Scientist: The target is a bacterial DUF1993 domain-containing protein: MQLTMHQAAVPPLRRTLTNLIGVLAKAQAHAESQGLDPAVLLGSRLYPDMFPLTRQVQIAADIARRGVARLAGVEAAAVADDETSFEQLIVRLRNAIGELDGYSPEQLEGSAGRQVTVPVGRGQTITMEGWPFLSSFVLPNVYFHVTTAYGILRHNGVVLGKRDYLGEP

The starting minibinder is: MSEAEQWEAAKDRFVEVMDDYAVRFGWAWDLADLPDARKRRELRDMGGAFKSVEELRAFIRALERALEEEERRRR

Predicted structure:
């Protein structure tokens, strides 16, 4: 059986966003158990010039959504970055998963060789073929931000293990 | 110059240097698709999260050195 672009993109992204929901649920429970204001965790950063937890989650969801949309040759709708709670971030992730689940294998057929344009700032763009775009940009970038969110929470004492990030086999 | 004025100047400089650094050394910079005003606000918030204006200035200098070294290598 040959791996399709849909199988390479949607299940892995769906899985990592689903696992991130679980990570955030544990963070919320941790804040409650410790009497911590959730805003303290949501605004936490690994260093001042790094994005806080809220932004890490927003970015991970957006890269996943926009990545698959670009492979399908469509544009993802803009989503406001206005979450102020764990509940709202979890809703954002569920909505992103729902968008991913809405793509059929046929919509991604032929995308491996399709040219994808990626903005890189200051009005500049680069182009990539769809497979390198997915394998070298979308997936690693989502994992980067999900892992950073995990790292922020772990650094703040939330009890998390690798199984929370990887999920069940 | 007052401390408040020092902070504002350092944050403005941080925005310029960090934007340039992200373009030159960043992969997909996640601010690339944002309106300029929002990008500026987010970068200023990053600058404001440093513990002191001295730490912010030191970090700005480190970014500037990295940019200068990259420019030298391209020649």
């Amino acid at each position: 059986m040959q791996l399709t672009m849909h199988q390479a993109a949607v299940p892995p992204l769906r899985r990592t966003l689903t696992n991130l929901i679980g990570v955030l649920a544990k963070a919320q429970a941790h804040a409650e158990s410790q009497g911590l204001d959730p805003a303290v965790l949501l605004g936490s950063r690994l260093y001042p010039d790094m994005f806080p937890l809220t932004r890490q989650v927003q970015i991970a969801a957006d890269i996943a959504r926009r990545g698959v949309a670009r492979l399908a040759g469509v544009e993802a709708a803009a989503v406001a970055d206005d979450e102020t709670s764990f509940e709202q971030l979890i809703v954002r992730l569920r909505n992103a998963i729902g968008e991913l689940d809405g793509y059929s294998p046929e919509q991604l057929e032929g995308s491996a060789g399709r040219q994808v344009t990626v903005p890189v700032g200051r009005g500049q763009t680069i182009t990539m073929e769809g497979w390198p775009f997915l394998s070298s940009f979308v997936l690693p970038n989502v994992y980067f931000h999900v892992t950073t969110a995990y790292g922020i929470l772990r650094h703040n004492g939330v009890v998390l293990g690798k199984r929370d990030y990887l999920g069940e086999p | 110059m007052s401390e408040a004025e020092q902070w504002e100047a350092a944050k403005d400089r941080f925005v310029e240097v960090m934007d340039d650094y992200a373009v030159r050394f960043g992969w997909a910079w996640d601010l690339a698709d944002l309106p300029d005003a929002r990008k500026r606000r987010e970068l200023r918030d990053m600058g404001g999260a440093f513990k002191s204006v001295e730490e912010l200035r030191a970090f700005i200098r480190a970014l500037e050195r990295a940019l200068e070294e990259e420019e030298r290598r391209r020649r």

Colleague: Every structure and outcome here is a computed prediction, not a measurement.

Scientist: In binder helix 4, F59 rests against target Y47 and D49. Is F59→M predicted to be affinity-enhancing, affinity-reducing or neutral?

Colleague: Neutral, so the start remains the running best. Methionine only grazes those residues, but binder F50 gains contact with D49, perhaps compensating.

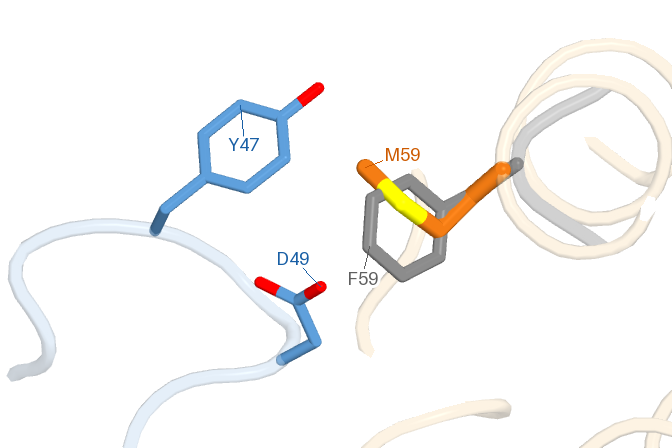
Binder F59→M beside target Y47 and D49, with the old side chain gray, the new one orange and target residues blue. Each close-up shows one of several predicted models, with close polar atoms joined by dashes; the discussion ignores those that don't recur across predictions.

Scientist: Binder loop residue A28 brushes target N141, and E42 in helix 3 salt-bridges target R55. How do A28→N and E42→Q together affect affinity?

Colleague: Predicted affinity decreases, and the binder cannot be placed reliably. Losing the charge opposite R55 is a plausible cause, though the mutations aren't separated.

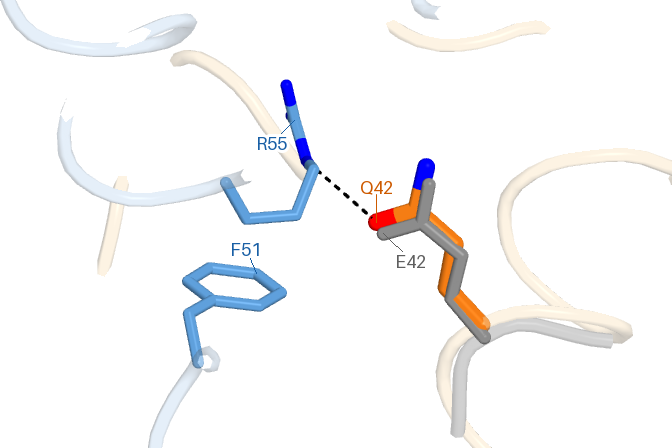
Binder E42→Q beside target F51 and R55.

Scientist: Binder A32 in helix 2 contacts target P119 and V120, while in helix 3, E42 pairs with R55 and M46 meets D49 and F51. True or false: A32→L, E42→A and M46→Y weaken predicted binding.

Colleague: True, it becomes much weaker, with no dependable pose. Larger side chains may crowd the interface just as the salt bridge disappears.

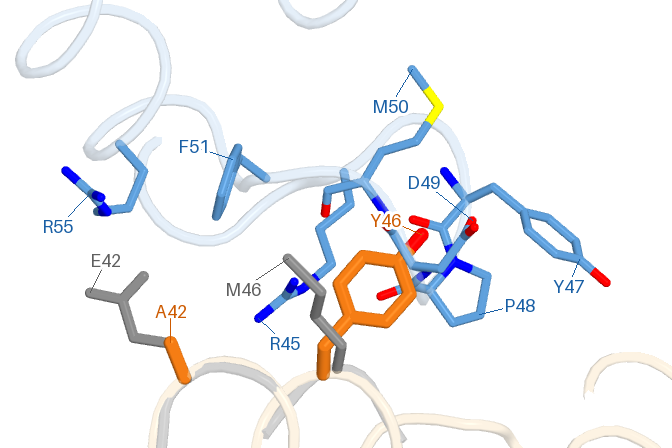
Binder M46→Y and E42→A, overlaid on the earlier pose, near target D49, F51 and R55.

Scientist: Binder D19 in helix 1 salt-bridges target R122. Would D19→Q outperform the running best?

Colleague: No, they are predicted to tie. Glutamine still lies against R122, and neighboring binder D20 may supply enough negative charge.

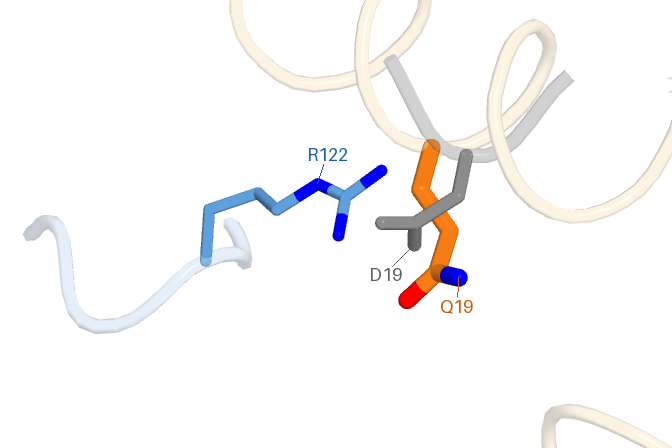
Binder D19→Q beside target R122.

Scientist: Binder M18 in helix 1 grazes target D49. In helix 4, F59 contacts Y47 and D49, and E70 has no lasting target partner. Is combining M18→A, F59→H and E70→D expected to enhance or reduce affinity?

Colleague: To enhance it, making this the running best. Histidine keeps both contacts and adds a hydrogen bond to D49. A polar ring probably suits that acidic neighbor, although its contribution isn't isolated. Neither A18 nor D70 engages the target.

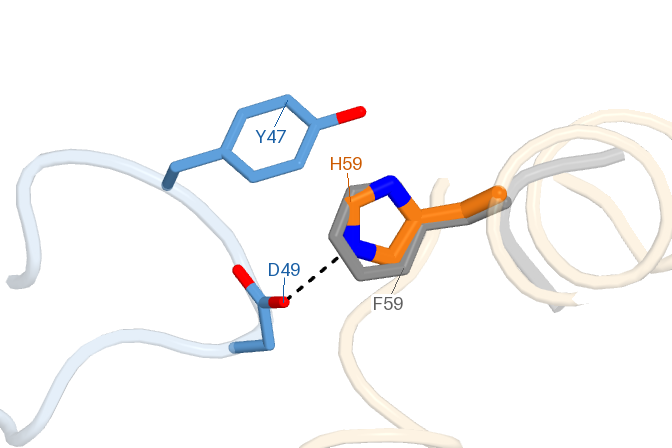
Binder F59→H beside target Y47 and D49.

Scientist: Binder D33 in helix 2 lies against target R66 in a salt bridge. Would D33→M cost some binding?

Colleague: No, predicted binding is retained, without improving. Methionine reaches target P119, and binder W29 meets target I63, so nonpolar contact may offset the lost bridge.

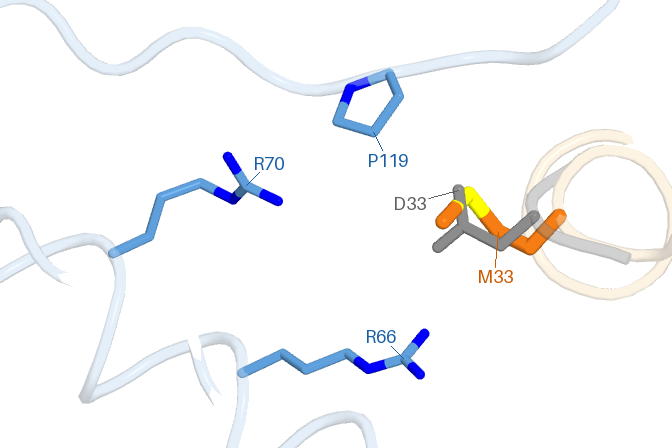
Binder D33→M beside target R66, R70 and P119.

Scientist: Binder V23 in helix 1 contacts target R122. In helix 2, W29, L31 and D33 meet target F137, F51 and R66, respectively. How would you classify V23→A, W29→R, L31→D and D33→S together?

Colleague: Affinity-reducing, in the prediction. A23 still meets R122, but R29 only skims F51, and D31 and S33 disengage. The binder shifts, and its D30 loses a hydrogen bond to target H145. Charges are probably poor replacements for hydrophobic groups facing aromatic rings.

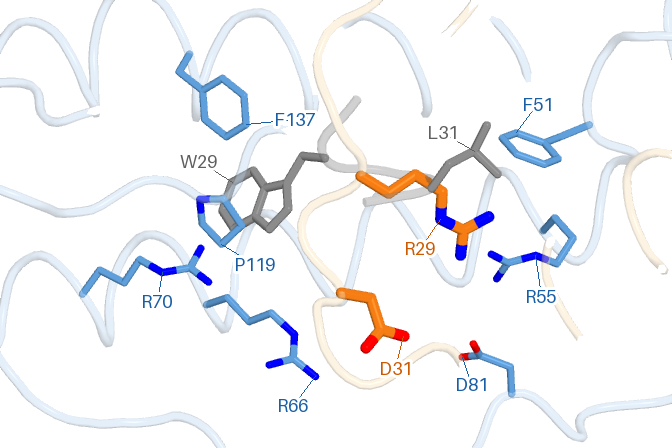
Binder W29→R and L31→D with target F51, R66 and F137.

Scientist: Binder A28 now brushes target V120, and E42 still pairs with target R55. What is the effect of A28→T with E42→I?

Colleague: Computed affinity decreases. Threonine finds no stable partner, and isoleucine merely grazes target F51. This again suggests that R55 favors an acidic partner.

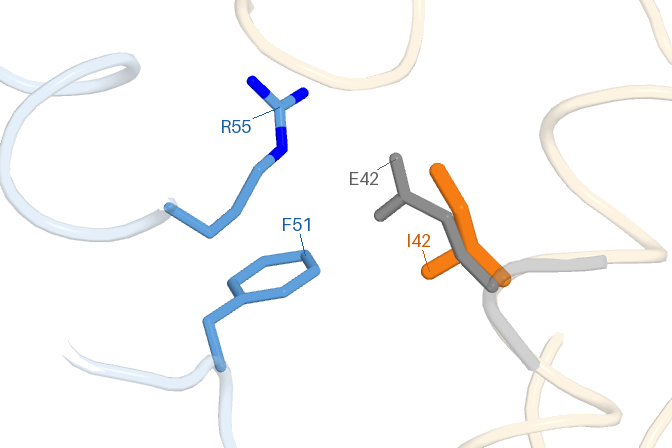
Binder E42→I beside target F51 and R55.

Scientist: True or false: D33→A, removing the binder carboxylate paired with target R66, weakens predicted binding.

Colleague: False, it barely shifts. Alanine makes no lasting contact, so that salt bridge appears dispensable.

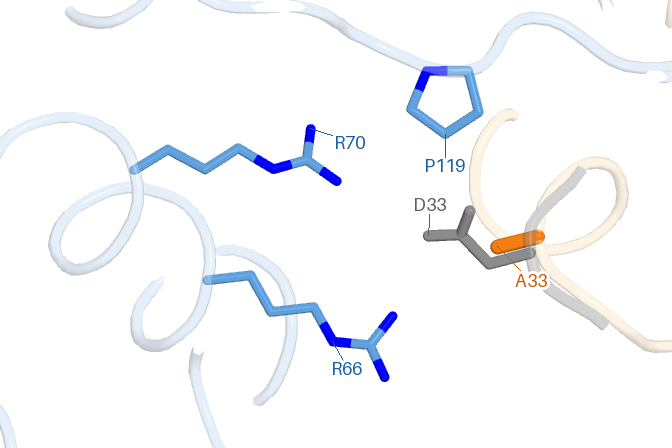
Binder D33→A beside target R66, R70 and P119.

Scientist: Binder D33 pairs with target R66, and loop residue F50 rests against target Y47 and P48. Would D33→L with F50→L outperform the running best?

Colleague: No, it is predicted to underperform badly, with its placement uncertain. Since position 33 tolerates methionine and alanine, suspicion falls on losing F50's broad ring, which suits tyrosine and proline surfaces.

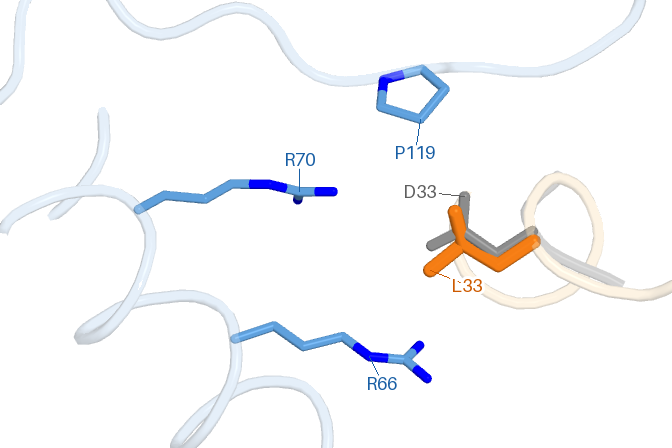
Binder D33→L beside target R66, R70 and P119.

Scientist: Binder V23 leans on target R122. Is V23→F expected to enhance or reduce affinity?

Colleague: It is expected to enhance it, and joins the running best. Phenylalanine spans target G121, R122 and Q124, probably covering surface that valine is too short to reach.

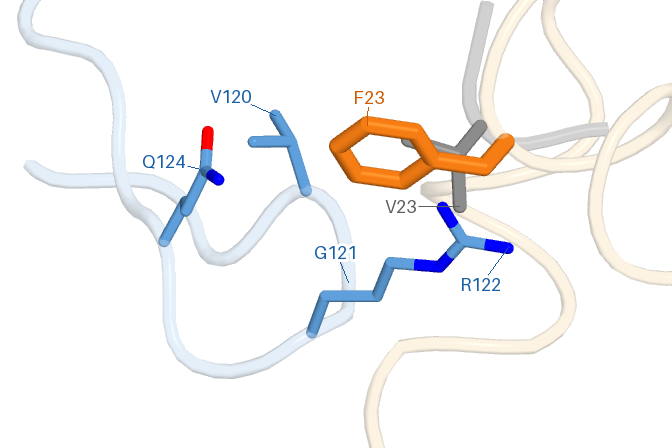
Binder V23→F beside target V120, G121, R122 and Q124.

Scientist: Binder A18 has no regular contact with the target. Would A18→F cost some binding?

Colleague: No, modelled binding holds level, so A18 stays. The ring reaches target D49, but that alone apparently adds little.

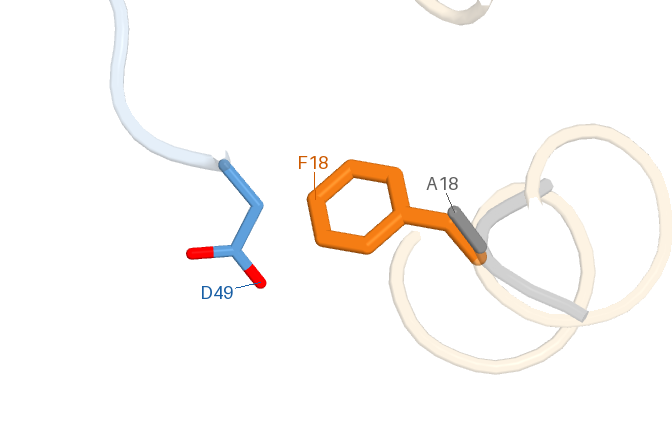
Binder A18→F beside target D49.

Scientist: Binder A28 skims target V120 and G121, D33 bridges to R66 and R70, E42 pairs with R55, and M46 meets D49 and F51. How would you classify A28→S, D33→N, E42→P and M46→L together?

Colleague: Strongly affinity-reducing, as predicted, and no trustworthy pose emerges. Proline removes R55's partner and may distort helix 3, though the other mutations could contribute.

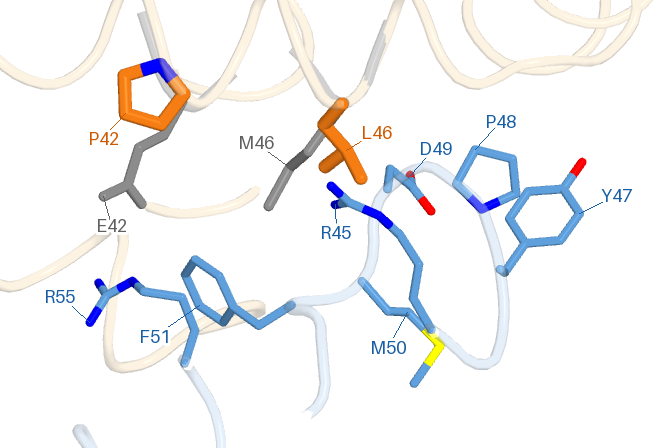
Binder M46→L and E42→P, overlaid on the earlier pose, near target D49, F51 and R55.

Scientist: Binder A18 and, in helix 4, A62 lack target partners. A28 skims target V120 and G121, and D33 pairs with R66 and R70. What do A18→F, A28→N, D33→M and A62→R do together?

Colleague: Predicted affinity increases, and all four enter the running best. F18 meets target D49, M33 lies against R66 and P119, and R62 hydrogen-bonds to Y47, while N28 has no firm contact. Binder F23 also gains target V120, and W29 gains I63 and P119. Since F18 and M33 are each neutral alone, arginine's long reach may matter, or the mutations may cooperate.

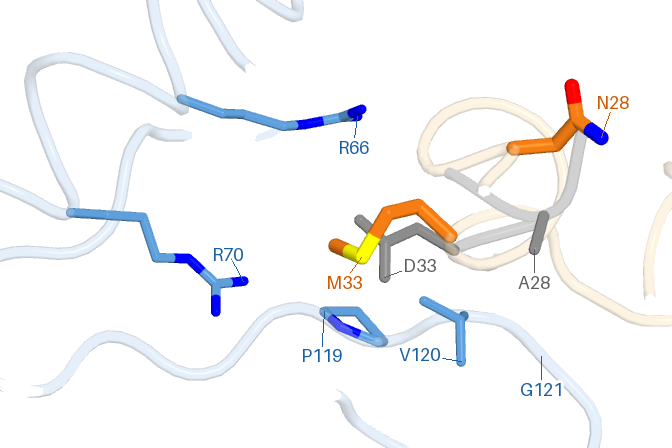
Binder D33→M and A28→N near target R66, P119 and V120.

Scientist: Binder D20 in helix 1 salt-bridges target R122, D45 in helix 3 grazes target R45, and loop residue K51 has no stable target contact. True or false: D20→E, D45→E and K51→P weaken predicted binding.

Colleague: True, it becomes far weaker, leaving the pose unresolved. Both acid swaps preserve charge, so I suspect proline, which could constrain the loop carrying binder F50.

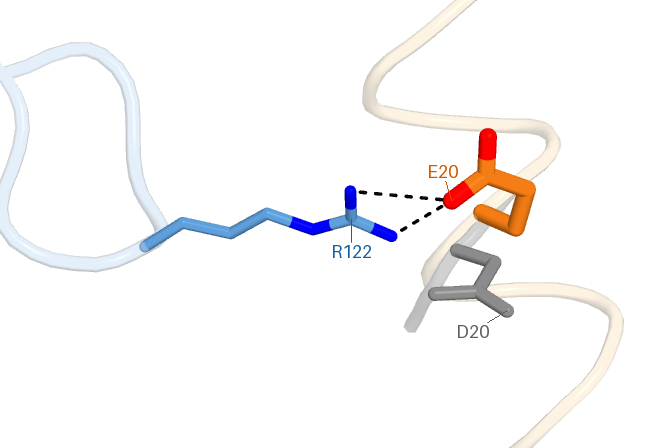
Binder D20→E beside target R122.

Scientist: Would D20→E alone, lengthening the acid paired with target R122, outperform the running best?

Colleague: No, they tie in the prediction, so D20 stays. Glutamate preserves the salt bridge, suggesting that the previous loss involves the other mutations.

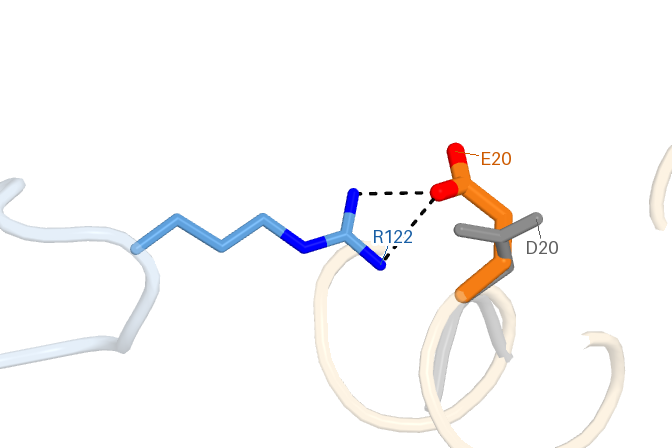
Binder D20→E with target R122.

Scientist: Binder F25 in helix 1 has no persistent target contact, and D45 brushes target R45. Is F25→L with D45→E expected to enhance or reduce affinity?

Colleague: To enhance it, and both carry forward. Yet L25 remains unengaged and E45 still only brushes R45, so their contacts don't explain the gain. Elsewhere, binder D19 adds a backbone hydrogen bond with target R122, and N28 meets F51. Binder W29 trades target I63 and R66 for V120, and W27 loses I126. Tolerance of E45 here also strengthens the case against K51→P.

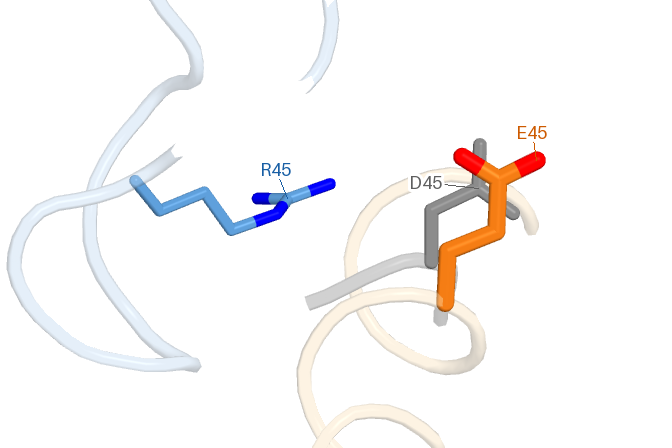
Binder D45→E beside target R45.

Scientist: Binder M33 contacts target P119 and V120. R38 in helix 3 lies against target D81 in a salt bridge, near the like-charged R55. Binder H59 meets Y47 and hydrogen-bonds to D49. Would M33→V, R38→K and H59→Y cost some binding?

Colleague: Yes, predicted binding drops. V33 keeps both contacts, K38 keeps the bridge without the packing, and Y59 contacts Y47 and D49, hydrogen bond included. However, binder F14 loses target D49, F23 loses Q124, and D19 loses its backbone bond with R122. The fit may be disturbed at a distance, but no single mutation can be blamed.

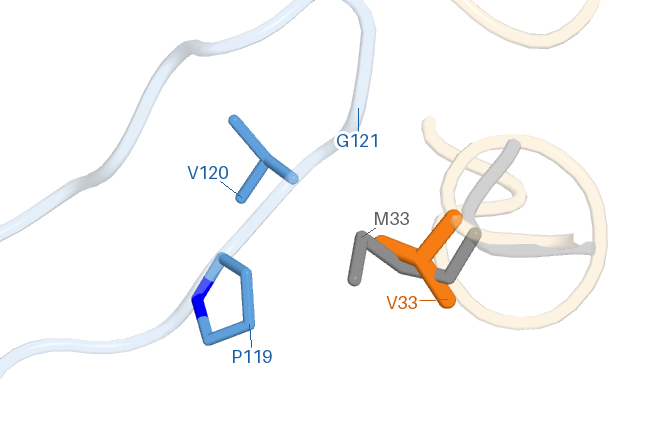
Binder M33→V beside target P119, V120 and G121.

Scientist: Which design is best overall?

Colleague: The one carrying M18→F, V23→F, F25→L, A28→N, D33→M, D45→E, F59→H, A62→R and E70→D relative to the start. It is predicted to bind far better, with a confidently modelled interface: MSEAEQWEAAKDRFVEVFDDYAFRLGWNWDLAMLPDARKRRELREMGGAFKSVEELRAHIRRLERALEEDERRRR

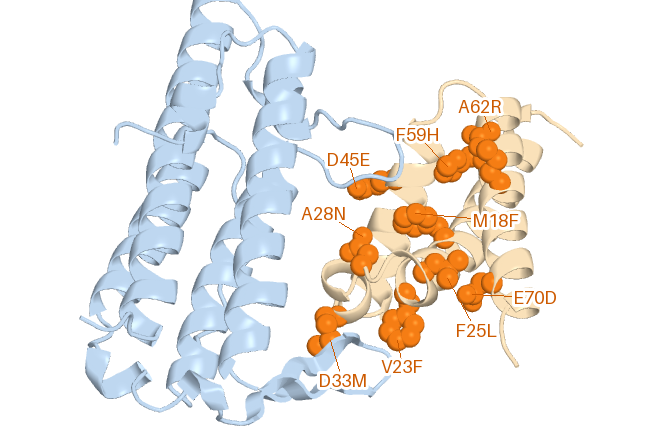
The final complex, with the target pale blue, the binder pale orange and side chains that differ from the start as orange spheres.

Scientist: What does this target want from a binder?

Colleague: The predictions favor hydrophobic coverage with well-placed polar partners. The clearest case is phenylalanine at binder position 23, spread across target G121, R122 and Q124. They also favor keeping binder W29 against target V120, I126 and F137, binder L31 and M46 against target F51, and binder F50 against target Y47 and P48, though that evidence comes from combined mutations.

Hydrogen bond donors at binder positions 59 and 62, histidine for target D49 and arginine for target Y47, accompany predicted gains. Among the binder's acids, E42 opposite target R55 looks most valuable, since every design replacing it fares worse, although it never changes alone. Binder D19 and D20 face target R122 and tolerate glutamine and glutamate, respectively, while position 33 needs no charge.

The predictions argue against charging binder positions 29 and 31, removing the acid at 42, shrinking the ring at 50, or putting proline at 42 or 51.